Reading an arginine-lined strand: a nanobody against a YtkA-like domain protein

An arginine sits on a strand of this target, inside the patch a nanobody is meant to cover. It is long and positively charged, and it can be useful or awkward: a binder can hydrogen-bond to it or rest a side chain along it, but another positive charge nearby is a liability. Not far away, a second strand carries a row of aspartates, which call for the opposite treatment.

The target is a YtkA-like domain-containing protein from Rhodobacterales, and the sequence used may be only one domain of it. The binder is a nanobody, a single antibody domain that makes contact mostly through three loops, CDR1, CDR2 and CDR3. Every structure and every outcome below was computed, not measured, and any of them could be mistaken.

Target sequence: MHWLLLVLLSIFALPDTAGAMDAIGKVRRERPADLDASTTVATRYGTLQASYETDFPELPLNSVHTWRLSLQDKNGLPVVGADIDLTADMPEHLHGMTTTPLIQESDTPGLYLVRGMNFHMPGYWEVTLDISGAGSRHLLRFNLIVGESQRAPEGRKADES

Starting nanobody: QVQLQESGGGLVQPGGSLRLSCAASGSTGRIMVMGWYRQAPGKQREQVATISLSGRTKYADSVKGRFTISRDNAKNTVYLQMNSLKPEDTAVYYCNAHTLDYRGDSDESWGQGTQVTVSS

A model of the two together, with the target as the first chain:
Amino acid sequence: MHWLLLVLLSIFALPDTAGAMDAIGKVRRERPADLDASTTVATRYGTLQASYETDFPELPLNSVHTWRLSLQDKNGLPVVGADIDLTADMPEHLHGMTTTPLIQESDTPGLYLVRGMNFHMPGYWEVTLDISGAGSRHLLRFNLIVGESQRAPEGRKADES
Amino acid sequence: QVQLQESGGGLVQPGGSLRLSCAASGSTGRIMVMGWYRQAPGKQREQVATISLSGRTKYADSVKGRFTISRDNAKNTVYLQMNSLKPEDTAVYYCNAHTLDYRGDSDESWGQGTQVTVSS
Repeated sequence: MHWLLLVLLSIFALPDTAGAMDAIGKVRRERPADLDASTTVATRYGTLQASYETDFPELPLNSVHTWRLSLQDKNGLPVVGADIDLTADMPEHLHGMTTTPLIQESDTPGLYLVRGMNFHMPGYWEVTLDISGAGSRHLLRFNLIVGESQRAPEGRKADES
Repeated sequence: QVQLQESGGGLVQPGGSLRLSCAASGSTGRIMVMGWYRQAPGKQREQVATISLSGRTKYADSVKGRFTISRDNAKNTVYLQMNSLKPEDTAVYYCNAHTLDYRGDSDESWGQGTQVTVSS
């Protein structure tokens, strides 16, 4: 009868994040170590799912392009008539996207064309969506890595969904 | 969870004005959107006005031109200036906030509500 490795749980003191949250969101933040750069994101309870596609295998650096943004409700049905606000910024640099995209609902239900996307600097970008649709308000965020692993373009559409 | 405390409700005559305040505290994430909703007896809760972190506002058609939402980022407080009040504005007004944490998870918080009564 032998007791037991005492597993010493080292409790690391987390560093104090003493920076006050600026309601404008202008506090510099480092990139998360476990970054999820999926092109499909959903609300916590699955009430809304968003996916984006482009014509490129990787997100273009410093090139104006269009996102095809698809919205689905909790039943997998397309979300029509959504009011979508999009912002993009680089938390590590306190800079935002220099263009203001126009968002237009396409003839395909649940598909929205986001014209005028432009990532002018390589690195970590956050694209935040404020969506009024499917009966409520939803916040979603895409995490992007732009330009850090780019190779010469292959000329094919980026479709990894 | 964000905690929301409303104030400024009350009784007012038609044509009068009130200013609602909602102070937010306890957030561990960015408060991306704050707003006001209202519920009259026997009716469903409806959006009145919202303001995003960047300052973009949205209003219900029934209040456009009469109500103004504003945000004091230093105080984490949202205001609703209600002018030209009508009896149909009578309701409990609820503050609402949407947060987004560092992992991208969103959450929604509600205040307990403040009564606004517009009556002769």

Residues are counted straight along each chain, without an antibody numbering scheme. The arginine is the target's Arg137. In the starting design, the binder's Val33 and His98 packed against it and Thr50 hydrogen-bonded to it. The aspartates are the target's Asp83 and Asp85, which formed salt bridges with the binder's Arg56 and Lys58 in CDR2. Met32 in CDR1 lay on the target's Thr128 and Leu139, while CDR3 reached the target's Arg141. In CDR1, the binder's Arg30 sat close to the target's Arg29, two like charges together. Each candidate below was built on the incumbent, meaning the best design so far.

The first candidate carried two CDR1 mutations, p.Gly29Phe and p.Met32Phe. It was a far better predicted binder and became the incumbent. Gly29 had made no steady contact, whereas Phe29 packed against the target's Arg29. Phe32 kept Met32's place on Thr128 and Leu139. The pose also shifted: the binder's Thr28 gained a backbone-to-backbone hydrogen bond with Gly25 and packed on Val27, and Arg30 was no longer crowded against Arg29. An aromatic ring resting on an arginine is a plausible source of the gain, but the two mutations cannot be separated.

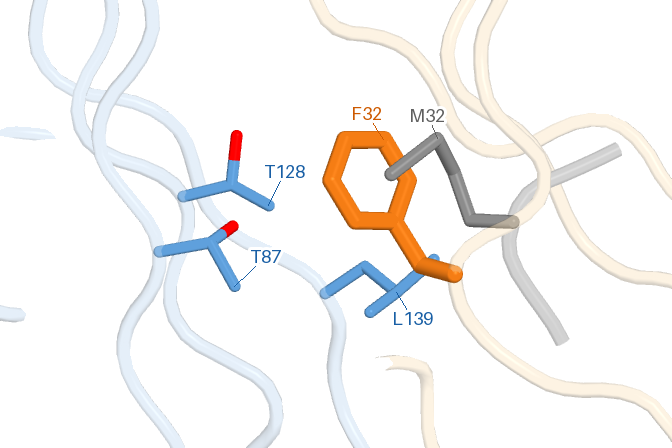
Close-up of p.Met32Phe beside the target's Thr87, Thr128 and Leu139, with the old side chain in gray, the new one in orange and the target's residues in blue. Only one of the repeated predictions is pictured each time, with dashes for its possible hydrogen bonds; only those that persist from model to model count as bonds in the text.

Next came a single CDR1 mutation, p.Ser27Thr. The calculation disfavored it, and the incumbent stayed. Ser27 had only grazed the target's Ala23 and Ile24, and Thr27 made no steady contact at all. As the pose moved, the neighboring Thr28 lost its backbone hydrogen bond with Gly25. The extra methyl group may have disturbed this close-fitting stretch.

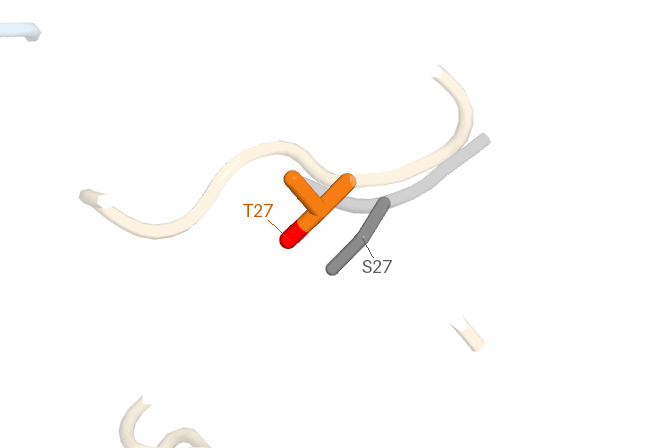
Close-up of p.Ser27Thr, with the old binder laid onto the new pose and no target residue close enough to be drawn.

Another candidate changed two neighbors in CDR3, p.Arg103Glu and p.Gly104Gln. Together they were predicted to be strongly harmful, so the incumbent was kept. Both original residues had touched the target's Arg141 only lightly. Glu103 found no steady partner, and Gln104 made just faint contacts with Asp36, Arg141 and Asn143. Meanwhile CDR1 lost the Thr28 contacts and the packing of Phe29 on Arg29, and Arg30 again sat near Arg29. Those losses may account for the result, though not for which mutation caused them.

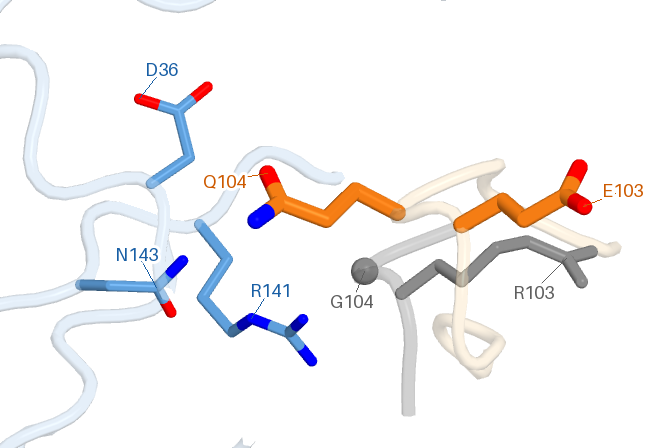
Close-up of p.Gly104Gln and p.Arg103Glu near the target's Asp36, Arg141 and Asn143.

Two more CDR3 mutations followed, p.Thr99Lys and p.Asp101Glu. This pair was expected to hurt badly, and the incumbent stood. Thr99 had brushed the target's Leu139, and Asp101 had hydrogen-bonded to Arg141 through its backbone. The model could not place the new candidate reliably, so its contacts cannot be read. A charged lysine beside a greasy leucine is one plausible problem.

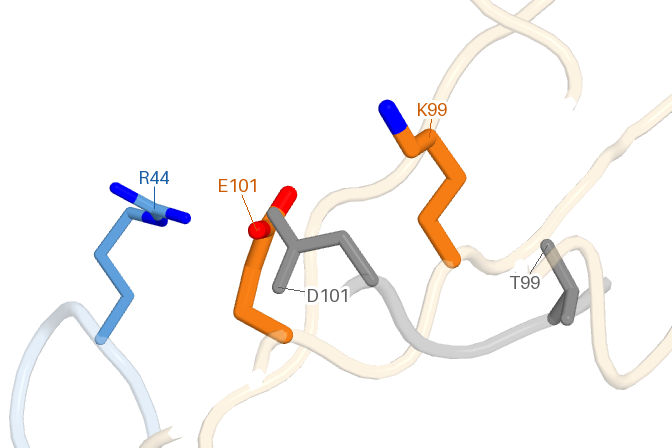
Close-up of p.Asp101Glu and p.Thr99Lys, with the target's Arg44 drawn.

In CDR2, p.Ser52Lys was paired with p.Arg56His. The result was a far poorer predicted binder, and the incumbent was unchanged. Ser52 had hydrogen-bonded to the target's Asp85, while Arg56 had held a salt bridge with Asp83 and packed on Asp85. Again no trustworthy pose emerged. Histidine is often uncharged near neutral pH, so it may have been a weak replacement for arginine facing aspartates.

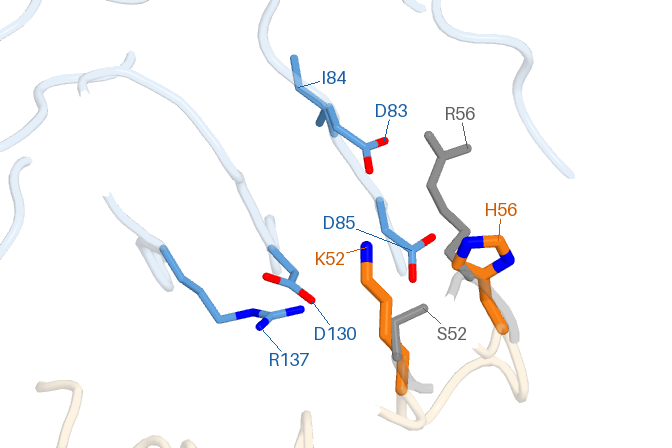
Close-up of p.Ser52Lys and p.Arg56His near the target's Asp83, Ile84, Asp85, Asp130 and Arg137.

The next candidate combined p.Phe32Tyr in CDR1 with p.Asp101Ser in CDR3. It was a poorer predicted binder, and the incumbent remained. At the mutated positions little seemed to change: Tyr32 still packed on Thr128 and Leu139, and Ser101 kept the backbone hydrogen bond to Arg141. The losses were next door, where Thr28 and Phe29 gave up their contacts with Gly25, Val27 and Arg29. Tyrosine's added hydroxyl may suit the surface around Leu139 less well, but the pairing leaves that open.

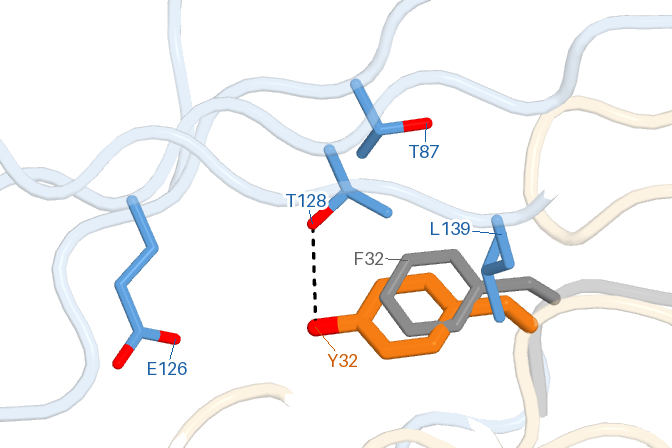
Close-up of p.Phe32Tyr near the target's Thr87, Glu126, Thr128 and Leu139.

Two CDR2 mutations came together in p.Thr50Ile and p.Ser54Trp. The calculation strongly disfavored them, leaving the incumbent in place. Thr50 had hydrogen-bonded to Arg137 and Ser54 to Asp85. The new pose was too uncertain to interpret, but isoleucine's side chain cannot hydrogen-bond, and tryptophan is much bulkier than serine.

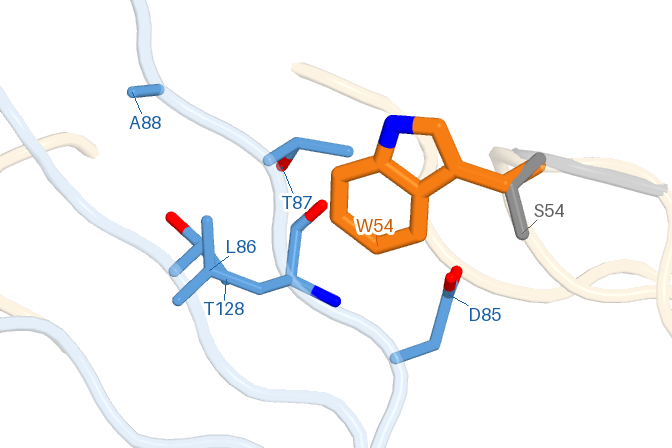
Close-up of p.Ser54Trp near the target's Asp85, Leu86, Thr87, Ala88 and Thr128, with the variant laid onto the earlier design's pose.

One candidate joined p.Phe32Leu to p.Thr99Ser. It was predicted to be much worse, and the incumbent held. Leu32 still packed on Leu139 but no longer on Thr128, while Ser99 touched Leu139 as lightly as Thr99 had. Around them, the CDR1 contacts of Thr28 and Phe29 disappeared and Arg30 returned to Arg29's side. Leucine is greasy but lacks phenylalanine's flat ring, which may matter here.

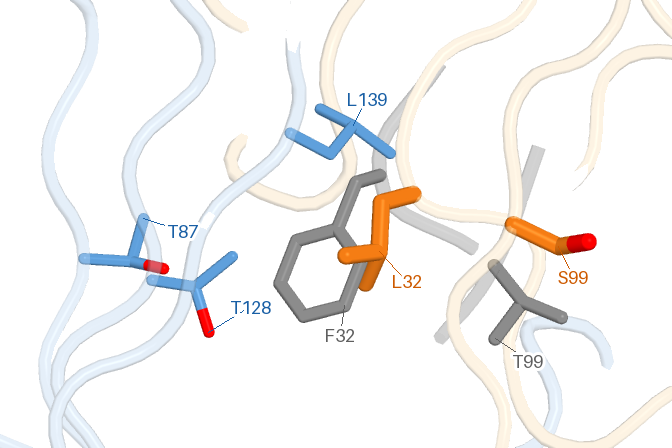
Close-up of p.Phe32Leu and p.Thr99Ser near the target's Thr87, Thr128 and Leu139.

Position 32 changed again in p.Phe32His, alongside p.Gly104Gln. This combination was expected to hurt severely, so the incumbent was retained. Phe32 had been packed on Thr128 and Leu139, and Gly104 had barely met Arg141. No dependable pose was found for the replacements. Histidine has a ring, but a more polar one, a plausible mismatch for Leu139.

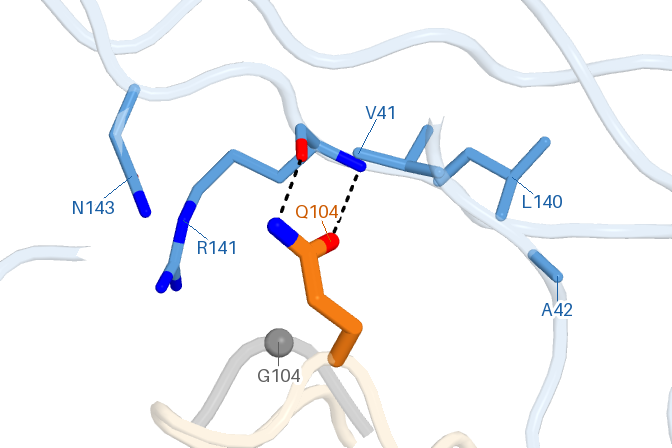
Close-up of p.Gly104Gln near the target's Val41, Ala42, Leu140, Arg141 and Asn143.

A gentler pair was p.Arg56Lys in CDR2 with p.Thr99Ser in CDR3. It was a better predicted binder and became the new incumbent. Lys56 kept the salt bridge with Asp83 but gave up Arg56's packing on Asp85, and Ser99 still only grazed Leu139. Both changes preserve the basic chemistry, positive for positive and hydroxyl for hydroxyl. The contacts do not show where the gain came from.

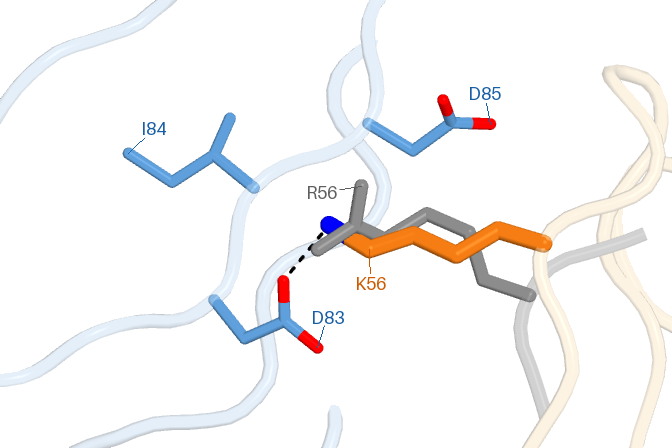
Close-up of p.Arg56Lys near the target's Asp83, Ile84 and Asp85.

Then p.Phe32Met was tested with p.Lys56Arg, undoing two earlier changes. The candidate was a far poorer predicted binder, and the incumbent stayed. Met32 packed on the same Thr128 and Leu139, and Arg56 moved its salt bridge from Asp83 to Asp85. Thr28 lost its partners, Arg30 left Asp89, and its charge was again close to Arg29's. Losing the aromatic ring may have contributed, but the pair does not isolate it.

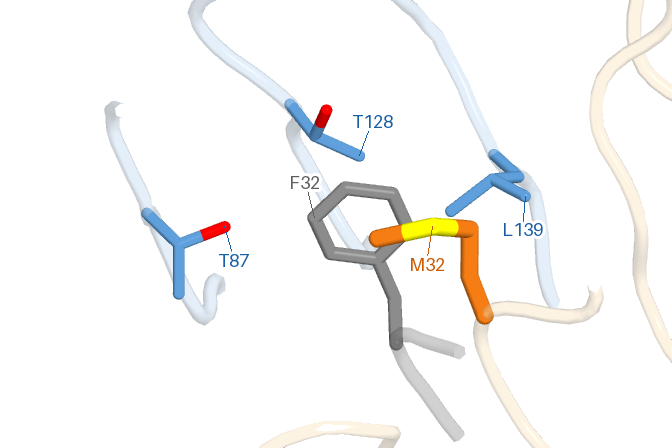
Close-up of p.Phe32Met near the target's Thr87, Thr128 and Leu139.

A lone CDR3 mutation, p.Asp105Lys, reversed a charge. It was predicted to be very harmful, and the incumbent was not replaced. Asp105 had lightly touched the target's Arg44, and Lys105 made no steady contact. Arg30 did gain a salt bridge with Glu126, yet Thr28 lost its contacts with Gly25 and Val27. The simplest inference is that a lysine is repelled by Arg44, where an aspartate is attracted.

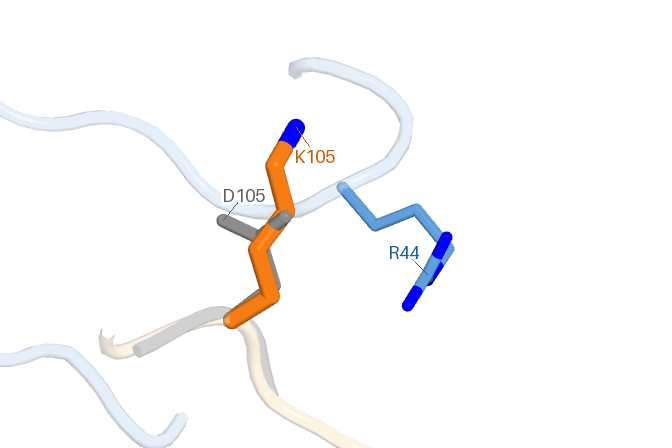
Close-up of p.Asp105Lys near the target's Arg44, with the old binder laid onto the new pose.

CDR2 was altered more heavily by p.Leu53Tyr and p.Ser54Arg. The calculation came out strongly against them, and the incumbent survived. New contacts were plentiful: Tyr53 kept its packing on Thr87 and hydrogen-bonded to Asp89, while Arg54 formed a salt bridge with Asp89. But the hydrogen bonds from Ser52 and Ser54 to Asp85 were gone, as were the Thr28 contacts. The two bulky side chains probably forced a shift that cost more than they gained.

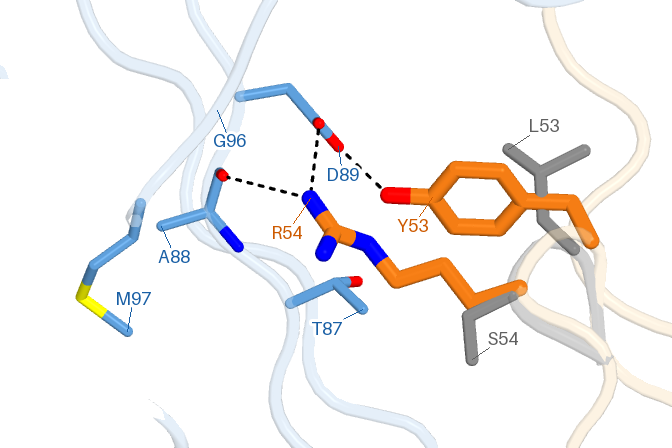
Close-up of p.Ser54Arg and p.Leu53Tyr near the target's Thr87, Ala88, Asp89, Gly96 and Met97, with the old binder laid onto the new pose.

The following candidate carried p.Ile31Tyr in CDR1 and p.Gly104Thr in CDR3. It was a far poorer predicted binder, so the incumbent carried on. Ile31 had packed on the target's Ile24, and Gly104 had brushed Arg141. The model gave no reliable placement. Tyrosine is larger and more polar than isoleucine, which may fit less well against Ile24.

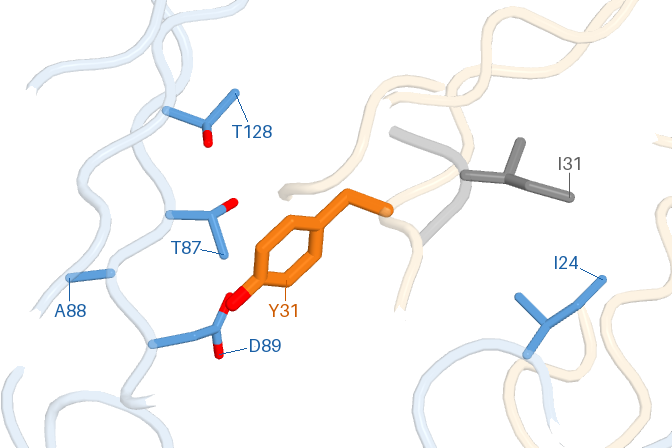
Close-up of p.Ile31Tyr near the target's Ile24, Thr87, Ala88, Asp89 and Thr128, with the variant laid onto the earlier design's pose.

Another pairing put p.Phe32Met with p.Asp101Arg. It was predicted to be harmful, and the incumbent kept its place. Met32 again packed on Thr128 and Leu139, and Arg101, like Asp101 before it, only skimmed Arg141. Tyr102 and Arg103 gained hydrogen bonds to the backbone of Asp36, but Thr28 lost its partners and Arg30 its packing on Asp89. Placing an arginine near Arg141 sets like charges together, a likely drawback.

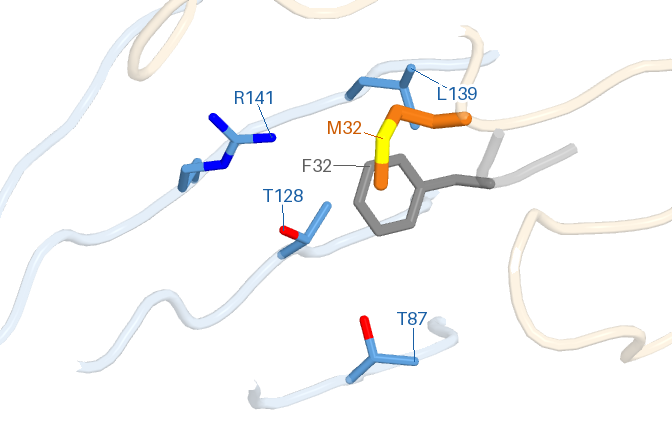
Close-up of p.Phe32Met near the target's Thr87, Thr128, Leu139 and Arg141.

Two adjacent CDR1 residues changed in p.Thr28Ile and p.Phe29Gly. The pair was expected to hurt, and the incumbent stayed put. Thr28 had bonded to Gly25 through its backbone and packed on Val27; Ile28 packed on Met21 instead. Phe29 had covered Arg29, while Gly29 barely reached Met21. Ile31 also came away from Ile24. Glycine has no side chain to cover an arginine, which fits the poorer prediction.

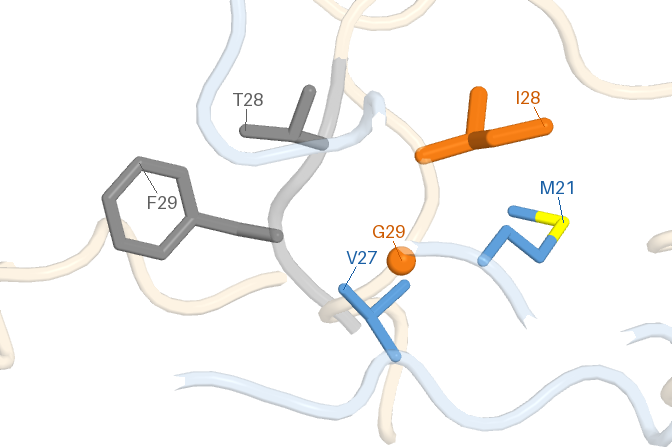
Close-up of p.Thr28Ile and p.Phe29Gly near the target's Met21 and Val27, with the old binder laid onto the new pose.

In CDR2, p.Ser54Thr was tried alone. It was predicted to be helpful and became the incumbent. Thr54 made the same hydrogen bond to Asp85 that Ser54 had. The added methyl group may help, but the contacts themselves do not explain the gain.

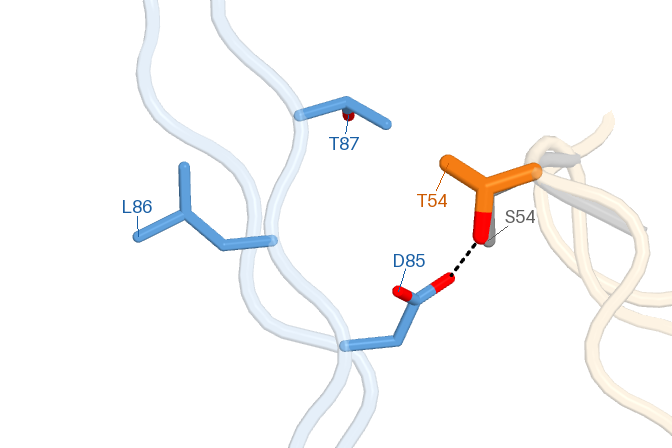
Close-up of p.Ser54Thr near the target's Asp85, Leu86 and Thr87.

A CDR3 pair, p.His98Leu and p.Asp105Lys, was built on that design. It was a poorer predicted binder, and the incumbent was kept. Leu98 packed on both Arg137 and Leu139, where His98 had packed on Leu139 alone. Lys105 still lay against Arg44 but lost Asp105's salt bridge with it. Ser27 and Thr28 also lost their backbone hydrogen bonds. Like charges at Arg44 are again a plausible cause.

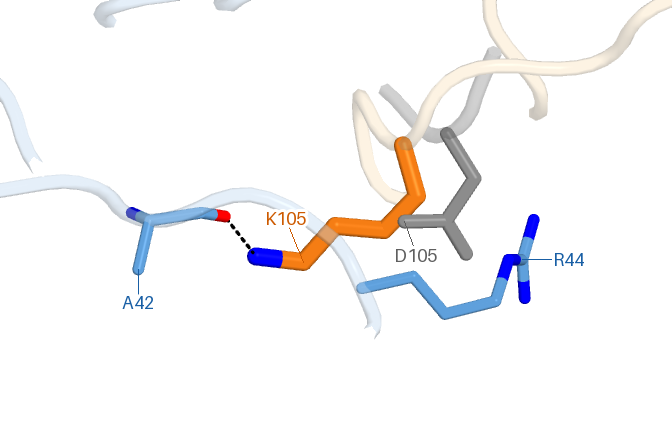
Close-up of p.Asp105Lys near the target's Ala42 and Arg44.

The best design overall was therefore the one completed by p.Ser54Thr. It differs from the start by p.Gly29Phe, p.Met32Phe, p.Ser54Thr, p.Arg56Lys and p.Thr99Ser, and it is predicted to bind far better than the starting nanobody.

Final nanobody: QVQLQESGGGLVQPGGSLRLSCAASGSTFRIFVMGWYRQAPGKQREQVATISLTGKTKYADSVKGRFTISRDNAKNTVYLQMNSLKPEDTAVYYCNAHSLDYRGDSDESWGQGTQVTVSS

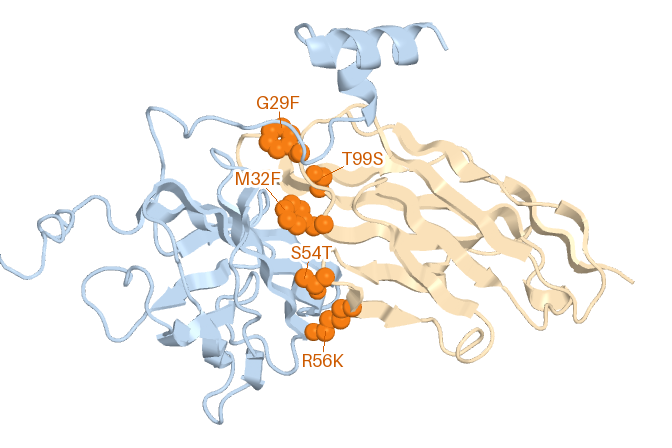
The whole final complex, with the target in pale blue, the binder in pale orange and the side chains that differ from the start as orange spheres.

What does this target want from a binder? In CDR1, the predictions favor phenylalanine at 32, over Thr128 and Leu139. Tyrosine, leucine, histidine and methionine all fared worse there, though always alongside a second mutation. They also favor phenylalanine at 29, against the target's Arg29, although no candidate tested it alone. Ser27 and Thr28 are best left as they are, since they bond through their backbones to Ile24 and Gly25, and the one mutation tested alone here, threonine at 27, was disfavored.

CDR2 faces the aspartates. The predictions favor a small hydroxyl side chain at 52 and 54, each hydrogen-bonding to Asp85, with threonine the better choice at 54. Bulky tryptophan and arginine at 54 fared badly, though each was paired. Position 56 wants a positive charge for Asp83, and lysine appeared in the better designs. Thr50, which hydrogen-bonds to Arg137, is worth keeping, with the caution that its only replacement came with another mutation.

In CDR3, the clearest lesson is to keep an acid at 105 for Arg44: lysine was disfavored both alone and in a pair. Every change at 101, 103 or 104 also came out worse, always in combination, so leaving them alone is the cautious choice. Above all, the predictions favor matching charge to charge, negative toward the target's arginines and positive toward its aspartates, and avoiding bulk that pulls CDR1 away from its backbone hydrogen bonds.